Scientist: The target is small ribosomal subunit protein bS6 from Eubacteriales: MANQYQLITVLNPANGEEAVNSLIESIKSKIESGATIDALDNLGTKHLAYEINDQREGLYLKVVYTADSEFPKEIERVLNITDGVLRYLTVRVSE

The starting antibody Fv is: VH: EVQLVESGGVLVKPGGSLKLSCAASGFTFSSSAMSWVRQTPEKRLEWVATISGNGDSTYYTDDVKGRFTVSRDNARNNLFLQMSHLRSEDTGIYYCSRSDFLISLDFWGRGTTLTVSS VL: DIQMTQSPTSLSVSVGETVTITCRISENVIDLVAWYQQKEGKSPQLLVYAASVLADGVPSRFSGSGSGTQYSLKINSLQSEDFGNYYCQHYLTSPWTFGGGTKVEIK

Co-folded model of the target and the binder:
Amino acid sequence: MANQYQLITVLNPANGEEAVNSLIESIKSKIESGATIDALDNLGTKHLAYEINDQREGLYLKVVYTADSEFPKEIERVLNITDGVLRYLTVRVSE
Amino acid sequence: EVQLVESGGVLVKPGGSLKLSCAASGFTFSSSAMSWVRQTPEKRLEWVATISGNGDSTYYTDDVKGRFTVSRDNARNNLFLQMSHLRSEDTGIYYCSRSDFLISLDFWGRGTTLTVSS
Amino acid sequence: DIQMTQSPTSLSVSVGETVTITCRISENVIDLVAWYQQKEGKSPQLLVYAASVLADGVPSRFSGSGSGTQYSLKINSLQSEDFGNYYCQHYLTSPWTFGGGTKVEIK
Repeated sequence: MANQYQLITVLNPANGEEAVNSLIESIKSKIESGATIDALDNLGTKHLAYEINDQREGLYLKVVYTADSEFPKEIERVLNITDGVLRYLTVRVSE
Repeated sequence: EVQLVESGGVLVKPGGSLKLSCAASGFTFSSSAMSWVRQTPEKRLEWVATISGNGDSTYYTDDVKGRFTVSRDNARNNLFLQMSHLRSEDTGIYYCSRSDFLISLDFWGRGTTLTVSS
Repeated sequence: DIQMTQSPTSLSVSVGETVTITCRISENVIDLVAWYQQKEGKSPQLLVYAASVLADGVPSRFSGSGSGTQYSLKINSLQSEDFGNYYCQHYLTSPWTFGGGTKVEIK
């Protein structure tokens, strides 16, 4: 049964615009391998409220996707081992 | 079950010092950032300070910089707020809260009351 | 600092009515908005984060919406346990700031 999910990621911008854009495309491709992307928003680089791994800035990327209920765990496994991902949060969209 | 219990709030004269404590349980304390938030007598909420999970980074509202120090003891699951040069404007209920910059303040303690008065 | 203007300051309503509270923010906070409920004599409790995501255990009669610089909390069919104070808050950058609060009380 397919459900809609919202993924918010915070990406490390320190290696420059080309590197972070390549990371965005890599994440997009990984999600597309098992899900339909309903929206993808690059929300821009922001000063974080506090540091993560010595980074005071992060690029916020929001992805809304539709997938089977097993897929969010798989994408989170991939994110956990993806260089440049500082933080993520997946929530199921109600209804 | 997550629990946060603050203590140490009392009546203090202006210029005084006080240390607040917060005992945490029911979660991996060292993995979470923690914050202090105060509520004024007028019921306004003001963020005071945040400390990273490992304790290496601290952040303060401008009003308290140089007077307040947030710290933590991860071995004992305690969060602290050391306050000095207290002013009447510091009067309020002080809450500790578990913090996340994607979720915000997802659990709040019961609060401890500080009164700064002559 | 990011300014949070919450309205209305108070509401007088009956059980079963629908309530909307609005928070206008001085700059775009990219949906990093939370809503808190504080019942009389209690600490605040998280209701909504990321503008629209309900915290665990929050009844579905609560909903958050908005984007950019304007966000709202809606309570459909208000229940007697919903009376209290409500606060919006942004958590984009330091300092985190709160709205001034909305008191929801029985008519």

Colleague: All structures and changes in binding here are predicted, not measured.

Scientist: Take H: and L: as the binder's heavy and light chains, each numbered sequentially, and unprefixed residues as the target's. Suppose H:D100->K and L:T93->D were present. Would we expect a poorer binder?

Colleague: Yes, a poorer one is predicted. H:D100 in CDR-H3 forms a salt bridge with R87, and L:T93 in CDR-L3 rests against H47. Lysine may be repelled by R87, but the variant's pose is too uncertain to blame either mutation.

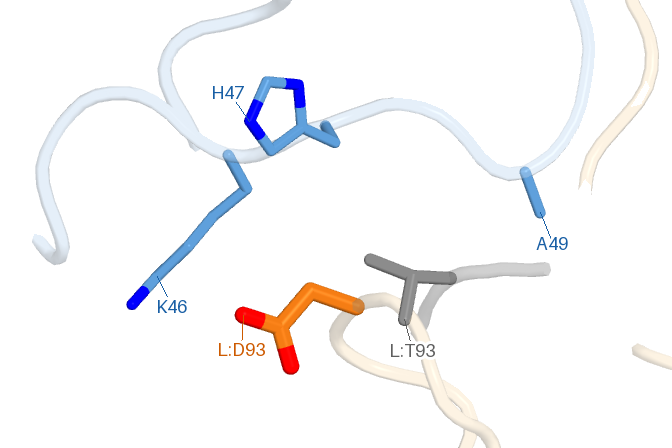
L:T93->D near K46, H47 and A49, with the old side chain gray, the new one orange and target residues blue. Here and below, any dashes link polar atoms that lie close in one sampled model; the text follows the consensus of the predictions, so the two can differ.

Scientist: With H:L102->F and L:V53->I, does the modelled binder become less sticky?

Colleague: Yes, less sticky in the prediction. In CDR-H3, H:L102 lies against V10, Y60, R87, Y88 and L89. Phenylalanine trades V10 and Y60 for I8, while L:I53 in CDR-L2 keeps valine's contact with V91. L:E27 gains a salt bridge to K46, but H:D100 loses its own and H:I103 leaves L89. Those losses may outweigh the gains.

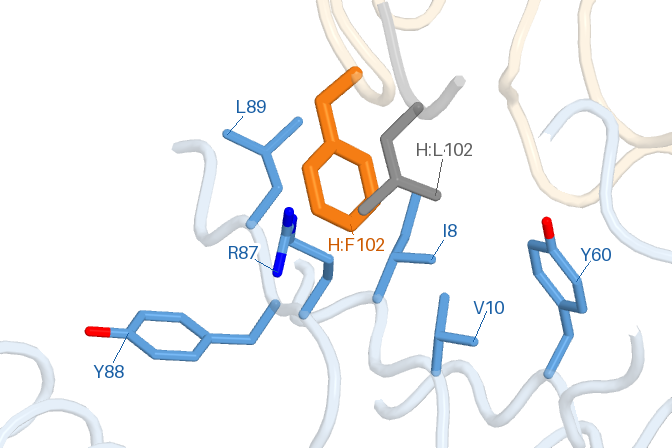
H:L102->F among I8, V10, Y60, R87, Y88 and L89.

Scientist: Do H:D100->Y and H:L102->K compromise predicted binding relative to the parent?

Colleague: Yes, severely, and no reliable pose emerges. Tyrosine gives up the charge pairing with R87, and lysine brings a positive charge to a largely hydrophobic patch beside that arginine. Either could hurt.

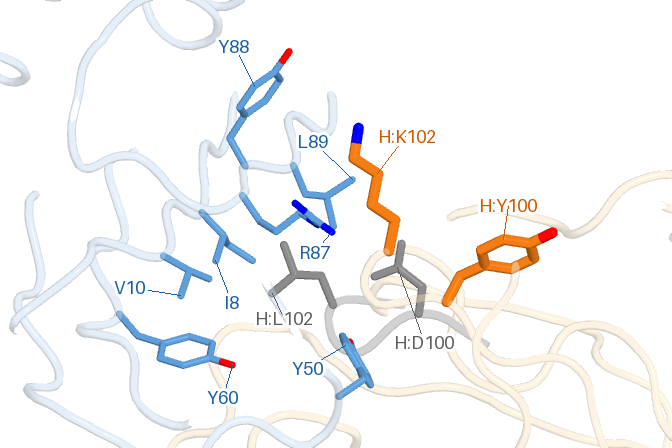
H:L102->K and H:D100->Y, with V10, Y50, Y60, R87 and L89.

Scientist: Would we expect better or worse binding after H:Y59->F and H:L102->F?

Colleague: Worse, apparently. H:Y59 in CDR-H2 touches Y50 and hydrogen-bonds to the E51 backbone. Without the hydroxyl, that bond goes, and the ring lies against A49, Y50, E51 and R56. H:F102 again reaches I8, the pose shifts, and the R87 salt bridge disappears. New light-chain contacts seem not to compensate.

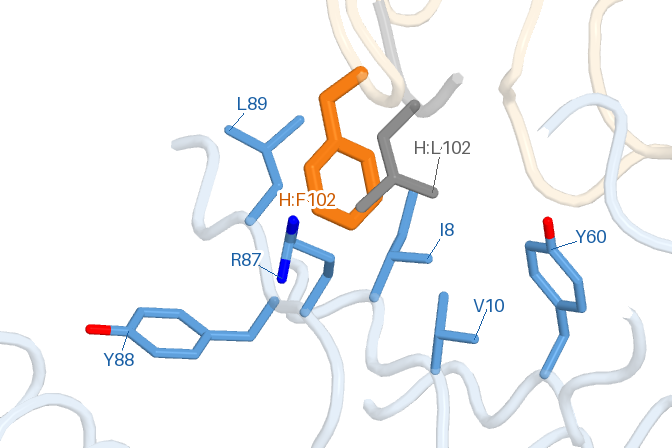
H:L102->F beside I8, V10, Y60, R87, Y88 and L89.

Scientist: Suppose we had H:S99->M and L:L92->D. Would the prediction be poorer?

Colleague: No, about as good as before. Methionine in CDR-H3 settles against Y50, which serine only grazes, and aspartate in CDR-L3 turns a packing contact with K46 into a salt bridge. Meanwhile H:T50 loses Y50 and H:L102 loses Y88, so the changes may cancel. The starting design remains the parent.

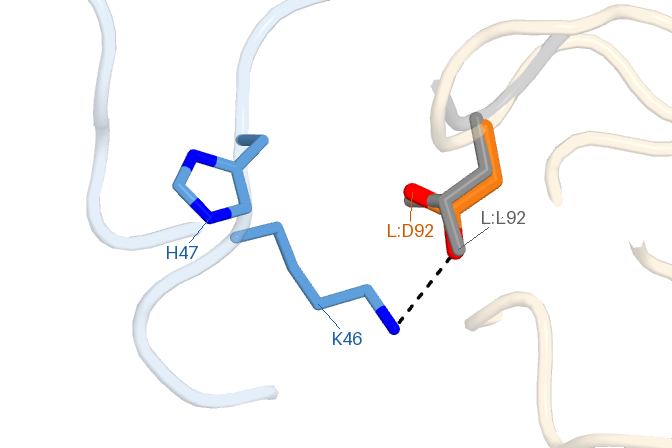
L:L92->D next to K46 and H47.

Scientist: Do H:A33->V and L:S94->R make it less sticky in the model?

Colleague: No, it is predicted to be stickier. Valine in CDR-H1 keeps alanine's contact with Y50, although H:T50 loses its own. In CDR-L3, L:S94 hardly reaches A49, whereas the longer arginine lies against it and hydrogen-bonds to its backbone. That reach is a plausible benefit, though the mutations come together. Both enter the parent.

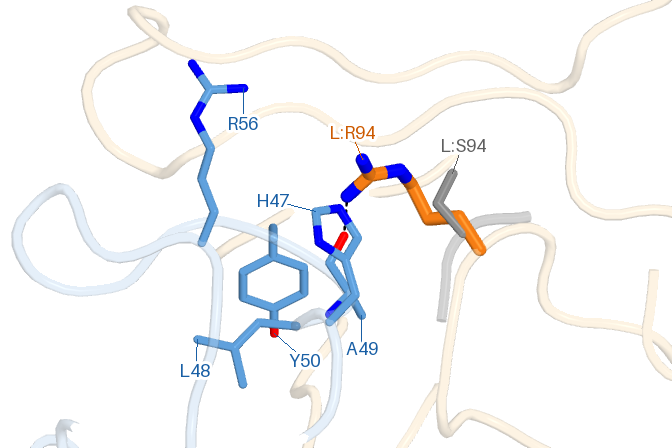
L:S94->R alongside H47, L48, A49, Y50 and R56.

Scientist: Does H:L102->F alone compromise this parent's predicted binding?

Colleague: No, it's a computed improvement, and it carries forward. Here leucine touches R87, Y88 and L89, and phenylalanine keeps them while adding I8. H:F101 gains L48 and L:L92 gains Y60, although the H:D100 salt bridge goes. The ring probably fills this patch on the strands more fully. Its earlier setbacks involve both companion mutations and a different parent, so either could explain the contrast.

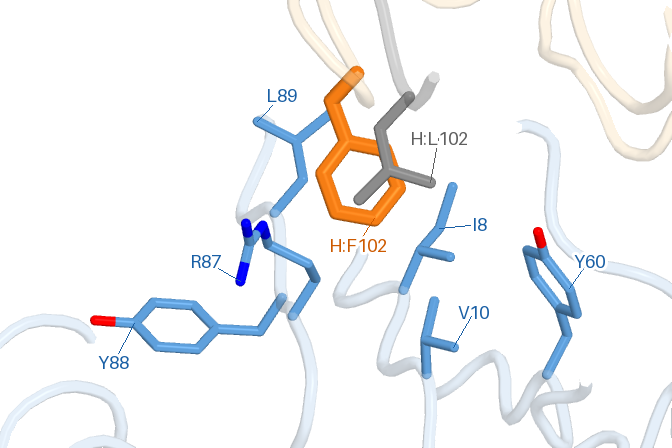
H:L102->F with I8, V10, Y60, R87, Y88 and L89.

Scientist: Is binding predicted to be better or worse after H:Y59->N and L:D31->R?

Colleague: Much worse. Asparagine contacts A49 and bonds to its backbone, but gives up tyrosine's hold on Y50 and E51, and L:R94 loses its own bond to A49. In CDR-L1, L:D31 forms a salt bridge with K62, while arginine merely rests on Q6. Losing the ring and placing a positive charge near K62 are both plausible costs.

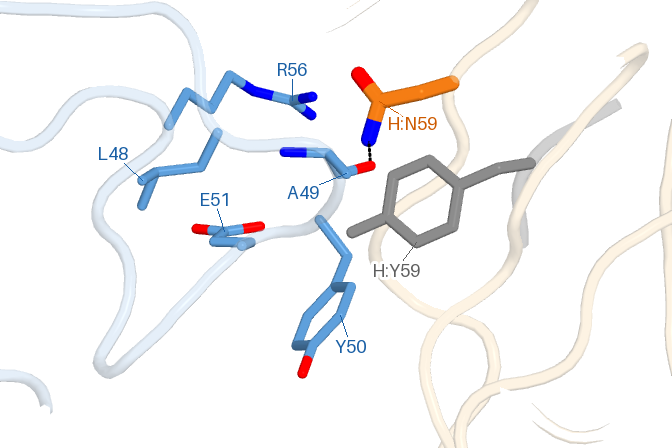
H:Y59->N by L48, A49, Y50, E51 and R56.

Scientist: Suppose H:D100->Q and H:F102->K were present. Would the modelled binder be poorer?

Colleague: Yes, far poorer, with no trustworthy pose. H:D100 now only brushes Y50, whereas H:F102 covers I8, R87, Y88 and L89. I suspect the lysine, since it again puts charge on that patch, but it is never tested alone.

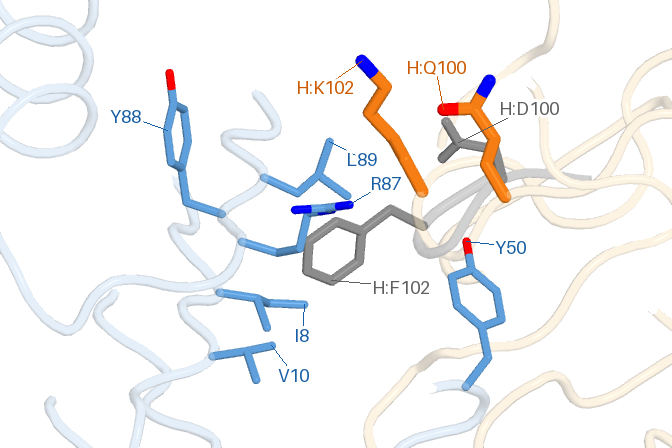
H:F102->K and H:D100->Q laid onto the parent's pose, with I8, Y50, R87, Y88 and L89.

Scientist: With H:S52->G and L:D31->N, is it expected to be less sticky?

Colleague: No, stickier by prediction, and both stay. Position H:52 in CDR-H2 has no lasting target contact either way. Asparagine replaces the K62 salt bridge with hydrogen bonds to Q6 and K62, and also packs against Q6. L:L32 gains I8, and L:L92 gains L43. An amide can both donate and accept hydrogen bonds, which may suit this spot, though glycine could contribute indirectly.

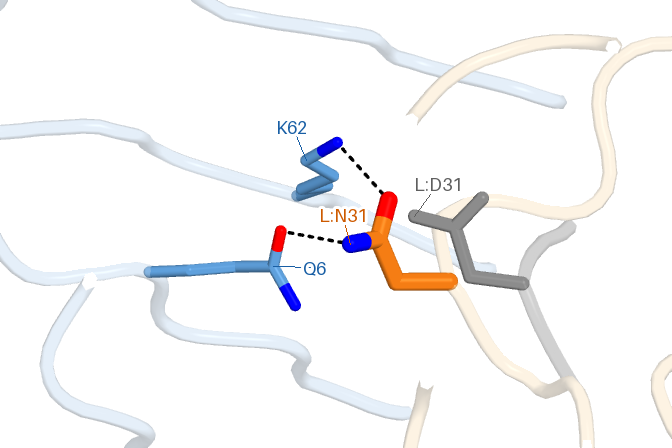
L:D31->N with Q6 and K62.

Scientist: Do H:S57->I and H:F102->H compromise computed binding?

Colleague: Yes, heavily, and the pose becomes uncertain. Isoleucine cannot make the side-chain hydrogen bond that H:S57 in CDR-H2 offers E51. Histidine is smaller and more polar than phenylalanine, so it may suit I8 and L89 less well. Their effects can't be separated.

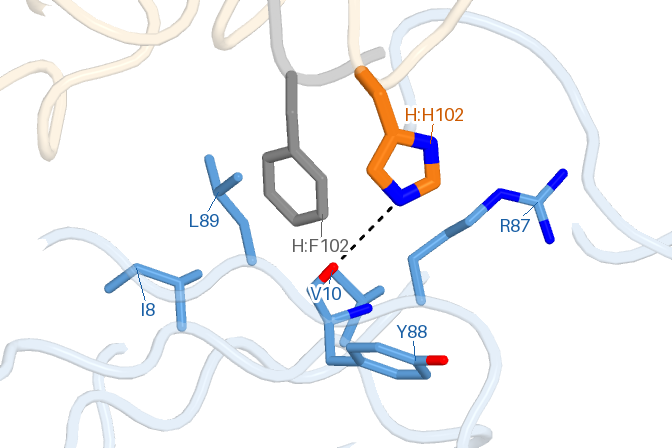
H:F102->H near I8, V10, R87, Y88 and L89.

Scientist: Would we expect better or worse binding after H:D100->G?

Colleague: Neither, the prediction is similar, so the parent stands. Aspartate and glycine both just skim Y50. With the R87 salt bridge already gone, this side chain seems dispensable.

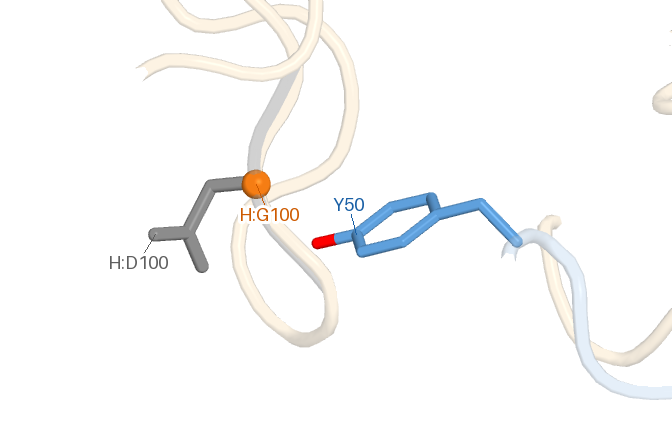
H:D100->G near Y50.

Scientist: Suppose H:S99->L were present. Would the prediction be poorer?

Colleague: No, better, and leucine joins the parent. Serine has no consistent target contact, while leucine packs against Y50. H:F101 also picks up A49, as L:R94 stops packing there. Hydrophobic cover for the tyrosine ring probably helps. Methionine reaches it too, though its companion mutation obscures what that is worth.

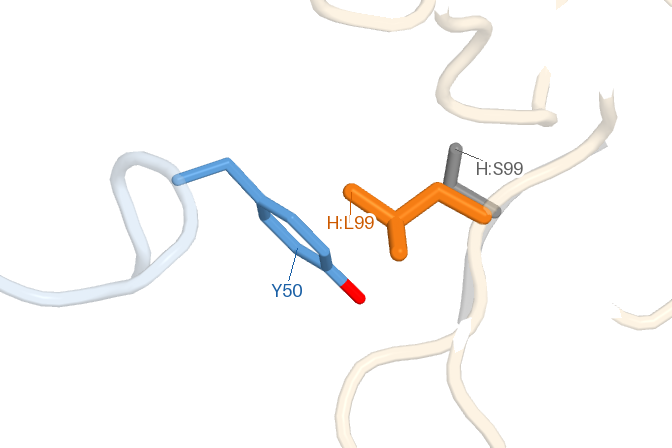
H:S99->L beside Y50.

Scientist: Does L:T93->S make the modelled binder less sticky?

Colleague: No, about equally sticky in the model, and threonine stays. It hydrogen-bonds to the H47 backbone, while serine only grazes K46 and H47. The contacts don't explain why that loss costs so little.

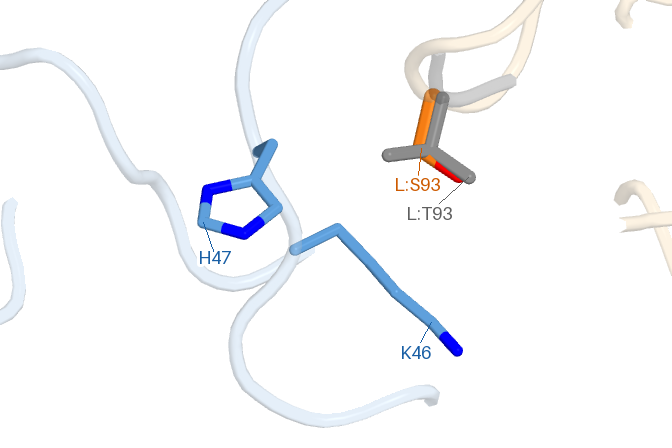
L:T93->S next to K46 and H47.

Scientist: Do H:F101->V and L:I30->Y compromise predicted binding?

Colleague: Yes, badly, leaving no dependable pose. H:F101 in CDR-H3 nestles among V10, L48, A49, Y50, I52, Y60 and R87, with its backbone bonded to Y50. Valine is probably too small to fill that space. Tyrosine might also crowd the spot where L:I30 in CDR-L1 meets L43, Y60 and K62.

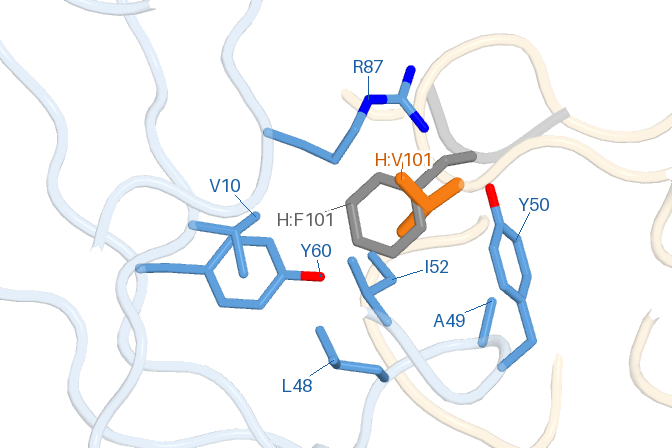
H:F101->V amid V10, L48, A49, Y50, I52, Y60 and R87.

Scientist: Would modelled binding be better or worse after H:V33->A and H:G53->P?

Colleague: Better, by the prediction, and both are kept. The restored alanine still touches Y50. Proline in CDR-H2 adds packing on Y50 where glycine has no stable contact, and L:R94 gains H47. Against that, H:S57 loses its bond to E51, and H:F101 loses Y60 and its backbone bond to Y50. Proline's packing and rigidity may outweigh those losses, but its effect isn't isolated.

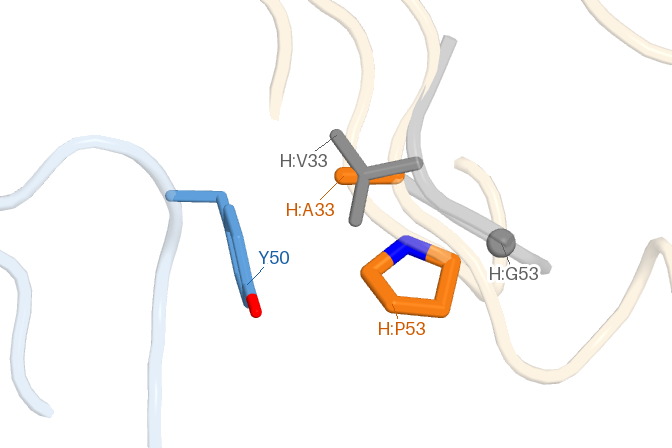
H:V33->A and H:G53->P around Y50.

Scientist: Which design comes out best overall?

Colleague: That last one, with a confidently modelled interface and far better predicted binding than the start. It carries H:S52->G, H:G53->P, H:S99->L, H:L102->F, L:D31->N and L:S94->R: VH: EVQLVESGGVLVKPGGSLKLSCAASGFTFSSSAMSWVRQTPEKRLEWVATIGPNGDSTYYTDDVKGRFTVSRDNARNNLFLQMSHLRSEDTGIYYCSRLDFFISLDFWGRGTTLTVSS VL: DIQMTQSPTSLSVSVGETVTITCRISENVINLVAWYQQKEGKSPQLLVYAASVLADGVPSRFSGSGSGTQYSLKINSLQSEDFGNYYCQHYLTRPWTFGGGTKVEIK

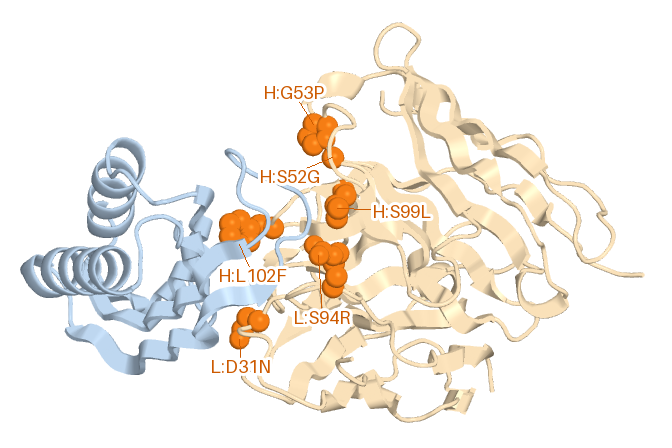
The final complex, with the target pale blue, the binder pale orange and side chains that differ from the start as orange spheres.

Scientist: So what does this target want from a binder?

Colleague: The predictions favor nonpolar packing around Y50 in the target's loop, supplied by H:A33, H:P53, H:Y59, H:L99 and H:F101. They favor large hydrophobic rings in CDR-H3, with H:F101 spanning loop and strands and H:F102 covering I8, R87, Y88 and L89. The clearest single-mutation gains are leucine at H:99 and, in the later parent, phenylalanine at H:102.

On the light chain, the favored design sets aliphatic L:I30, L:L32 and L:L92 against Y60, and L:V53 against V91. Polar groups complete it: an amide at L:31 for Q6 and K62, L:E27 for K46, L:N28 for D41, and L:T93 and L:R94 for the backbone of H47 and L48. Glycine at H:100 and serine at L:93 appear tolerated.

The predictions argue against lysine or histidine at H:102, a small side chain at H:101, replacing H:Y59, and arginine at L:31, though each warning rests on paired mutations. Overall, they favor well-filled hydrophobic patches bordered by hydrogen bonds, even at the price of the original salt bridges.